The target was a calcineurin-like phosphoesterase domain-containing protein from Alphaproteobacteria, or possibly one domain of it: MRLLHITDIHFGCENVAALEAATVMALDDPPDLIVVTGDITLDGRPQEFEAAANWLARLPQPCICTPGNHDTPYLNIPLRAFIPFRRYRRWIGPTEQAFDLPQMRLRAINTARGGQPRLDWSKGSINLADADRAAAELADGPSEALRIIACHHPLIDTIGAPVSGGVNRGHFAAERLAAQGVDLILTGHVHNPFADPLPFGDEKTYAVGAGTLSKRLRGVPASFNTITVEAECVHVVAMGWSGSHFEPYRTWQLPRRART

The starting design was an 85-residue minibinder: ETARVILYDPNGRAALAIFTEDNSYVFPLDAELTRREEFTIPLADAERLVSLYRRGRDPRARRAFYRLLERLARRNGATGLRVRR

This is the structural model for those sequences.
Amino acid sequence: MRLLHITDIHFGCENVAALEAATVMALDDPPDLIVVTGDITLDGRPQEFEAAANWLARLPQPCICTPGNHDTPYLNIPLRAFIPFRRYRRWIGPTEQAFDLPQMRLRAINTARGGQPRLDWSKGSINLADADRAAAELADGPSEALRIIACHHPLIDTIGAPVSGGVNRGHFAAERLAAQGVDLILTGHVHNPFADPLPFGDEKTYAVGAGTLSKRLRGVPASFNTITVEAECVHVVAMGWSGSHFEPYRTWQLPRRART
Amino acid sequence: ETARVILYDPNGRAALAIFTEDNSYVFPLDAELTRREEFTIPLADAERLVSLYRRGRDPRARRAFYRLLERLARRNGATGLRVRR
Repeated sequence: MRLLHITDIHFGCENVAALEAATVMALDDPPDLIVVTGDITLDGRPQEFEAAANWLARLPQPCICTPGNHDTPYLNIPLRAFIPFRRYRRWIGPTEQAFDLPQMRLRAINTARGGQPRLDWSKGSINLADADRAAAELADGPSEALRIIACHHPLIDTIGAPVSGGVNRGHFAAERLAAQGVDLILTGHVHNPFADPLPFGDEKTYAVGAGTLSKRLRGVPASFNTITVEAECVHVVAMGWSGSHFEPYRTWQLPRRART
Repeated sequence: ETARVILYDPNGRAALAIFTEDNSYVFPLDAELTRREEFTIPLADAERLVSLYRRGRDPRARRAFYRLLERLARRNGATGLRVRR
């Protein structure tokens, strides 16, 4: 079983050559699932959503998308404050989604917000009851199925990240998800690929971030993740853009928790 | 008012996780860890650890960080941490 984990394309400043190469790779060797963890647009403009919708239509199915903070109307404060996801829902689809296969189950949670009672509207938020519900739904399936949460913002600070986290009180949600047997939490936002165990429970819940396919790099090449799911291990490869093709940039072997 | 501390060894390198009410901080350590440790500390001590770590290019701040961390670990019965030097 194989997933592609793509994020932070930022249509409006996308890396056109890298994105086209990734698209061709997906068409030539279709994965079992494509997950897009938000910031598909740069400024939430209608033209950017149209480009994003046209791109999504080229991809092999199934494809799951969740919004990021840039998928709200960044240049229109009243719209961002009051109807932040109207354009996203019109062009892309539901802000939260579910996907189930015998070998893996996924719940996408929207951590993006429009107006917030704080200065930094790029920060995420998560409702603990929604996290609990998603984890319970994931657990209500085949015991051997990999349980995946997808959201835009990392729930705790990433190890060695140059910037501080993206979700106030996100560690409460992360601990609840770990305690309820979630295996992977797929995110974007930080534009730097990582795969690290959360410090909770059995340390077999992994925070997995993909790089960006935009021009907005943060000290690493543009990248997307391939995720290969096996019985005892999850293999994550960040495919880095060399300027002309993708090649492995970072690789992780993530042992799966034993289930009975 | 307290903060939760976890010492753990992700990917073969010791790390310090600090959780306040609103925030999380995860810092790689120049240390060895023989087992996972978890304890609570006063919020003021957590804020001091964060402040010292962020000034870690200053050798005095770096030494003060590890001395404070070792003292807090010892006070809480966390014997798995061994700072290099």

The target site comprised a loop from I156 to G160, a polar loop bearing R169, a helix carrying H171, F172 and E175, and a largely nonpolar stretch around P199 and F200, flanked by D196 and E203. The binder met it with three strands and their neighbouring loops. All structures and binding effects described here were computed, and none was measured at the bench.

The first step was F19L/N23D. Binder F19, on the second strand, lay against target H171, P199 and F200, while N23, on the third, grazed target N168 and H171. Predicted affinity was higher, and the variant became the running best. L19 kept H171 and F200 but released P199, and D23 remained peripheral. Binder S24 and V26 gained packing on target H171 and I156, respectively, so the smaller leucine may have let the sheet settle closer.

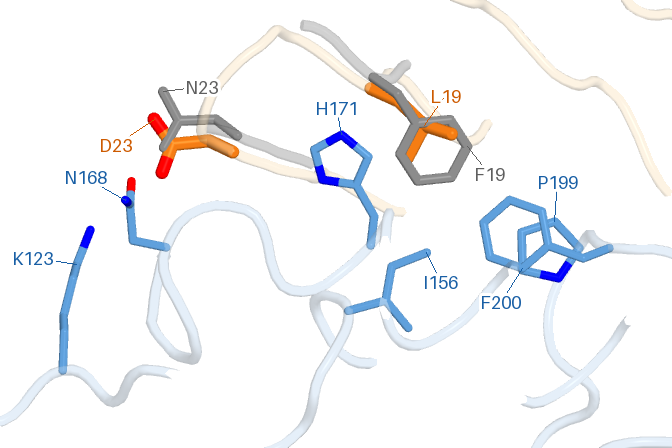
F19L/N23D near target H171, P199 and F200, with old side chains in gray, new ones in orange and target residues in blue. In every panel, a dashed line is a polar contact in that particular model; the description keeps to bonds found in a majority of the models.

E21K/V26F replaced a loop glutamate salt-bridged to target R169 and a third-strand valine that touched target I156 and I159 and shared a backbone hydrogen bond with G160. The pair gave much lower predicted affinity. K21 lost the bridge and F26 retained only I159. Charge repulsion and excess bulk were both plausible causes.

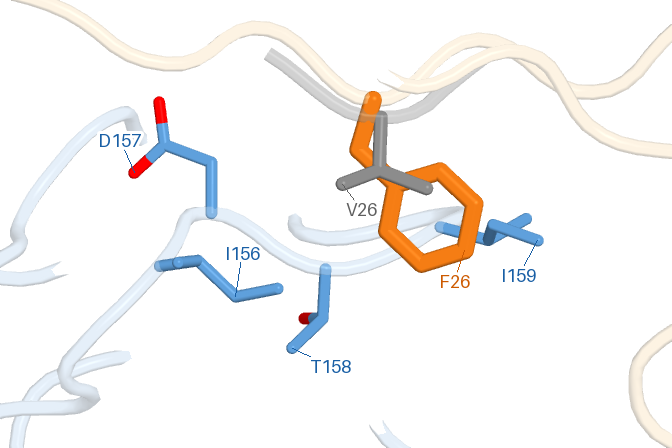
V26F with target I156, D157, T158 and I159.

In I6A/Y25R, the first-strand isoleucine had rested on target P199 and F200, and the tyrosine had only brushed target D157 and S164. Predicted affinity was far lower. R25 was equally marginal, but A6 scarcely reached P199, which pointed to lost hydrophobic packing as the likelier cause.

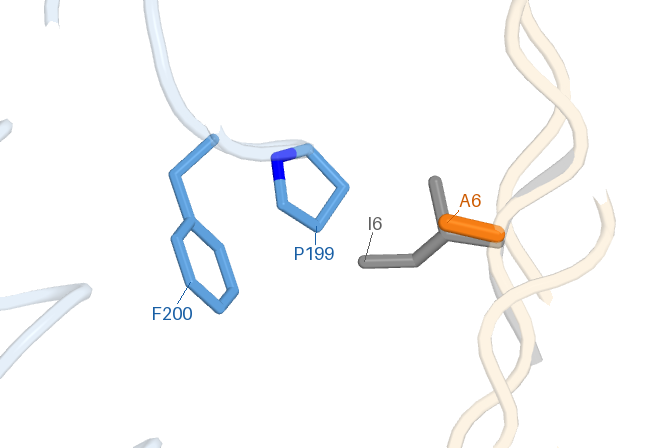
I6A with target P199 and F200.

V26S/P28A altered the valine again, along with a third-strand proline lying on target I159 and G160. This step led to higher predicted affinity and supplied the new running best. S26 hydrogen-bonded to target D157, including its backbone, and still touched I159, whereas A28 made little contact. A small polar residue at 26 may have suited the loop's exposed backbone, although removing the proline could also have helped.

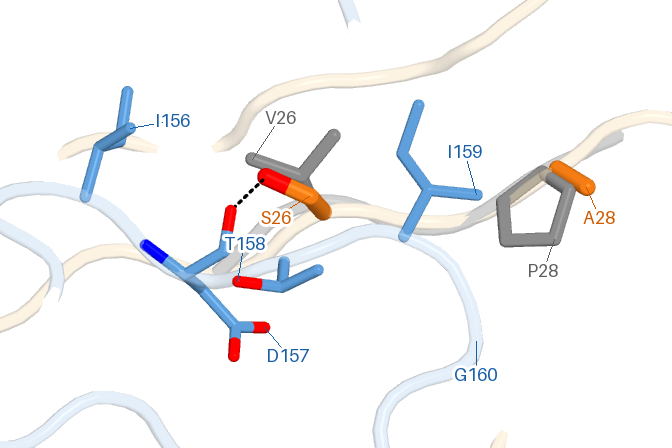
V26S/P28A along target I156 to G160.

Next came L19M/D23K, at the leucine touching target H171 and F200 and the aspartate skimming target K123 and H171. Predicted affinity was markedly lower. M19 kept both partners and K23 stayed peripheral, while binder S26 lost a backbone hydrogen bond to target D157. Methionine's flexibility or the charge reversal may have been costly, but the contacts did not distinguish them.

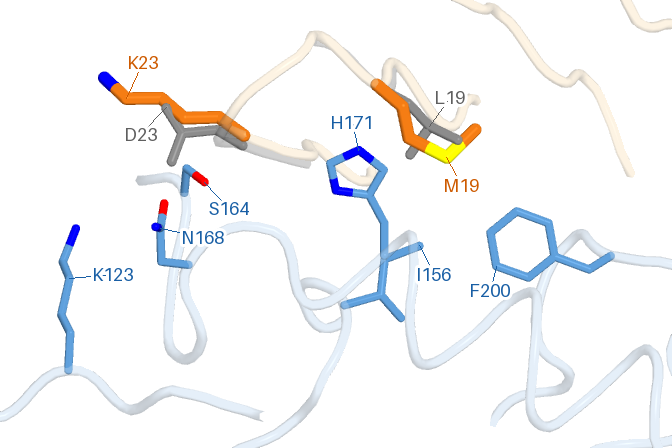
L19M/D23K with target K123, N168, H171 and F200.

D9R/Y25H changed a loop aspartate with no stable target contact and the tyrosine at the fringe of target D157. With predicted affinity higher, both changes entered the running best. Neither new residue engaged the target more than its predecessor, leaving the gain unexplained.

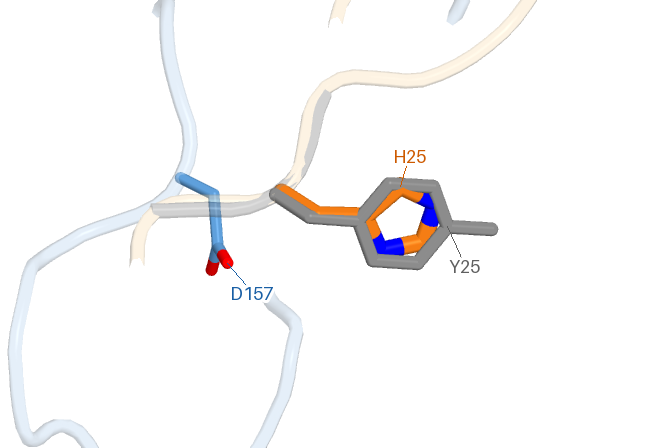
Y25H beside target D157.

Y8R/A28G replaced a first-strand tyrosine resting on target P199 and E203 and an alanine just within reach of target I159. The result was a much lower predicted affinity. R8 kept P199, bridged to E203 and hydrogen-bonded to the P197 backbone, yet binder I6 lost target F200. The polar bonds apparently did not compensate for the missing ring, and glycine may have loosened the third strand.

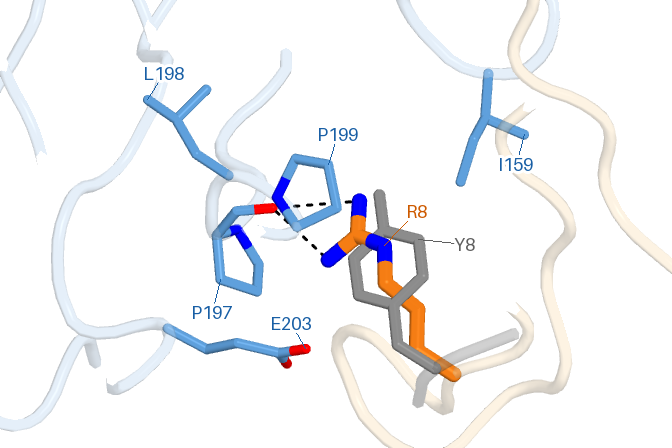
Y8R with target P197, P199 and E203.

Y8R/D22N repeated the tyrosine change with one at a loop aspartate whose backbone bonded to that of target R169. Here too predicted affinity was lower, though less severely. N22 preserved that bond, and R8 reached target P197 and P199 without bridging to E203. Binder I6 again lost target F200, suggesting that the tyrosine supported its neighbour's packing.

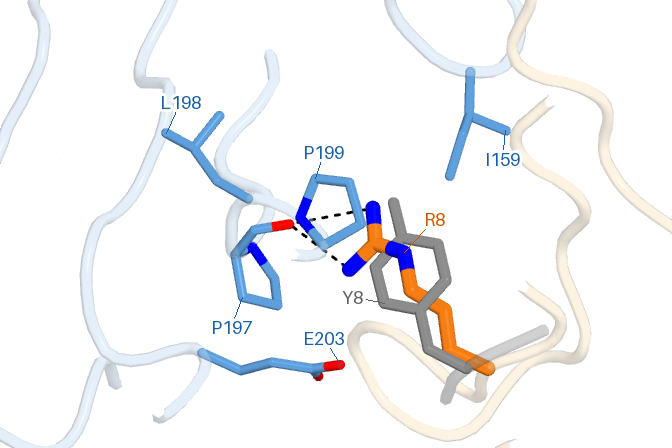
Y8R with target P197, L198, P199 and E203.

E21I/F27Y removed the glutamate that held target R169 by both a salt bridge and a backbone hydrogen bond, and altered a phenylalanine that grazed target I159. Predicted affinity was substantially lower. The binder shifted, and neither new residue kept a stable contact, probably because the anchor on R169 was gone.

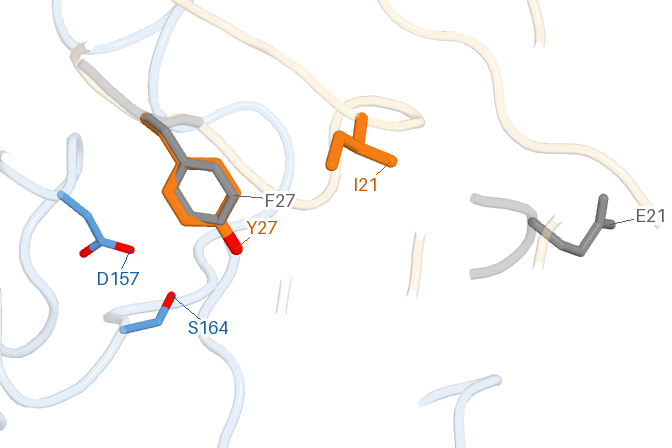
E21I/F27Y with target D157 and S164, the old binder overlaid on the new pose.

I6V/A17L involved the isoleucine on target P199 and F200 and a second-strand alanine on P199. This combination left predicted affinity lower. L17 still touched P199, but V6 hardly did, and binder Y8, E21 and S24 each lost a contact. As with alanine, position 6 seemed too short, though crowding by L17 was also possible.

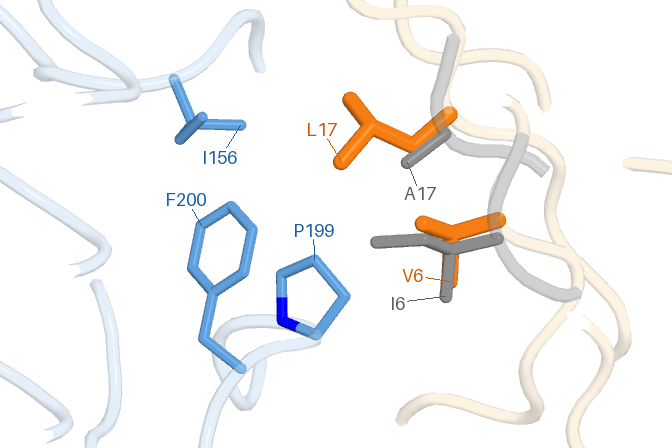
I6V/A17L with target I156, P199 and F200.

D23N/E47A changed the aspartate at the edge of target N168 and H171 and a helix glutamate without lasting target contacts. Predicted affinity was essentially unchanged, and the running best stood. Both positions stayed as uninvolved as before. This tolerance of asparagine at 23 suggested that F19L had driven the first gain.

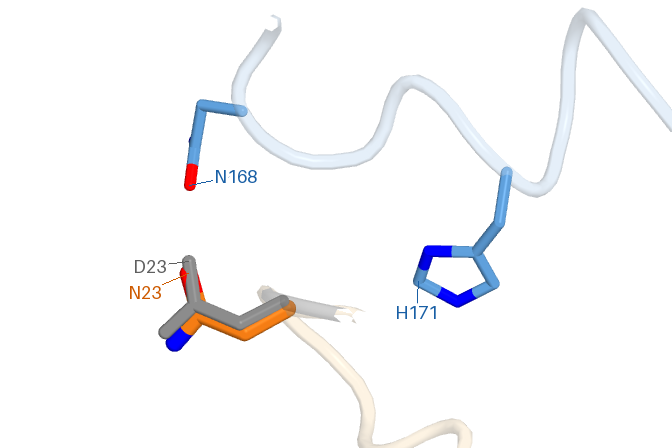
D23N with target N168 and H171.

L19E/R54L replaced the leucine on target H171 and F200 and a helix arginine salt-bridged to target D157. Predicted affinity was far lower, and no reliable binding arrangement emerged. Placing a carboxylate against a hydrophobic patch and removing the bridge could each have contributed.

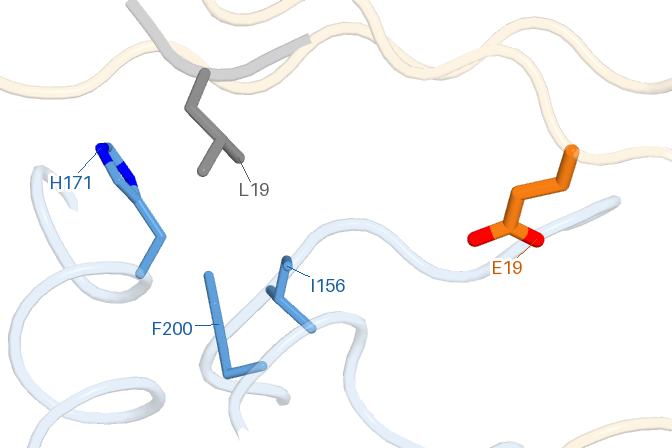
L19E with target I156, H171 and F200, the variant overlaid on the earlier pose.

E21F/R54H changed the residues bridging to target R169 and D157. A much lower predicted affinity followed. The binder moved, F21 merely brushed target F172, H54 found no steady partner, and binder N11 and S26 lost hydrogen bonds. The two bridges had probably helped hold the pose.

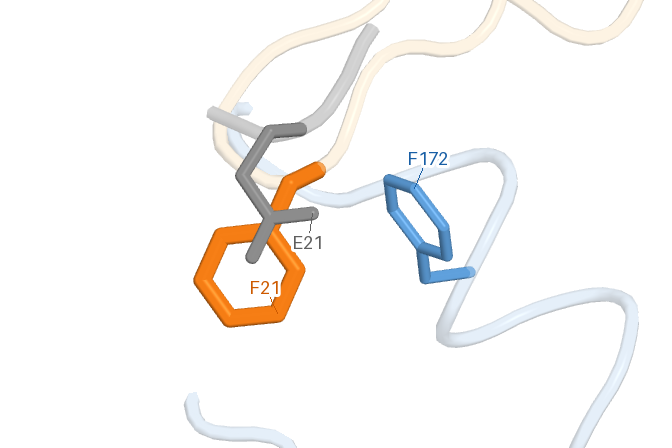
E21F with target F172, the old binder overlaid on the new pose.

R4M/H25Y removed a first-strand arginine paired with target E175 and restored tyrosine at the margin of target D157. Predicted affinity was lower. M4 had no stable contact and Y25 remained marginal. The lost bridge was a likely cause, but the reversion also undid part of an earlier gain.

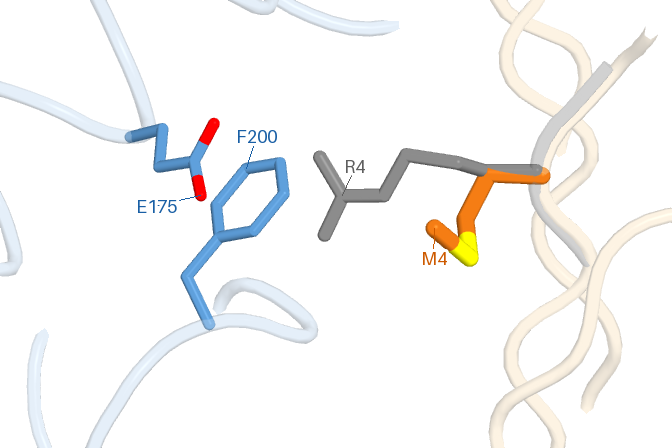
R4M with target E175 and F200.

The best design overall carried D9R/F19L/N23D/Y25H/V26S/P28A, with a confidently modelled interface and much higher predicted affinity than the start: ETARVILYRPNGRAALAILTEDDSHSFALDAELTRREEFTIPLADAERLVSLYRRGRDPRARRAFYRLLERLARRNGATGLRVRR

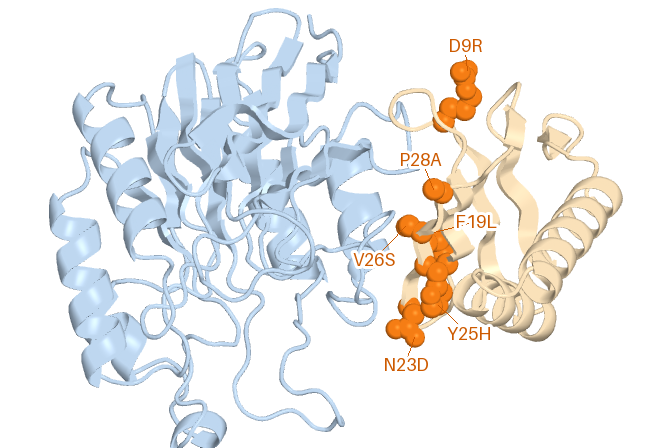
The whole final complex, with the target in pale blue, the binder in pale orange and side chains that differ from the start as orange spheres.

Because changes came in pairs, individual preferences remained inferences. The predictions favored a hydrophobic centre of binder I6, Y8, A17 and L19 over target P199, F200 and H171, with leucine preferred at 19. Along target D157 and I159, they favored a small hydrogen-bonding side chain at binder position 26. Around these, they favored complementary charges: binder E21 with target R169, R4 with E175, and R54 with D157. The binder's R36 bridge to target E203 and its hydrogen bonds from N11, T20, D22 and S24 completed the modelled interface, although their importance was not isolated. The changes to avoid, by these predictions, were shortening I6, replacing the Y8 ring with arginine, putting charge at 19 or bulk at 26, and giving up salt bridges, especially that of E21.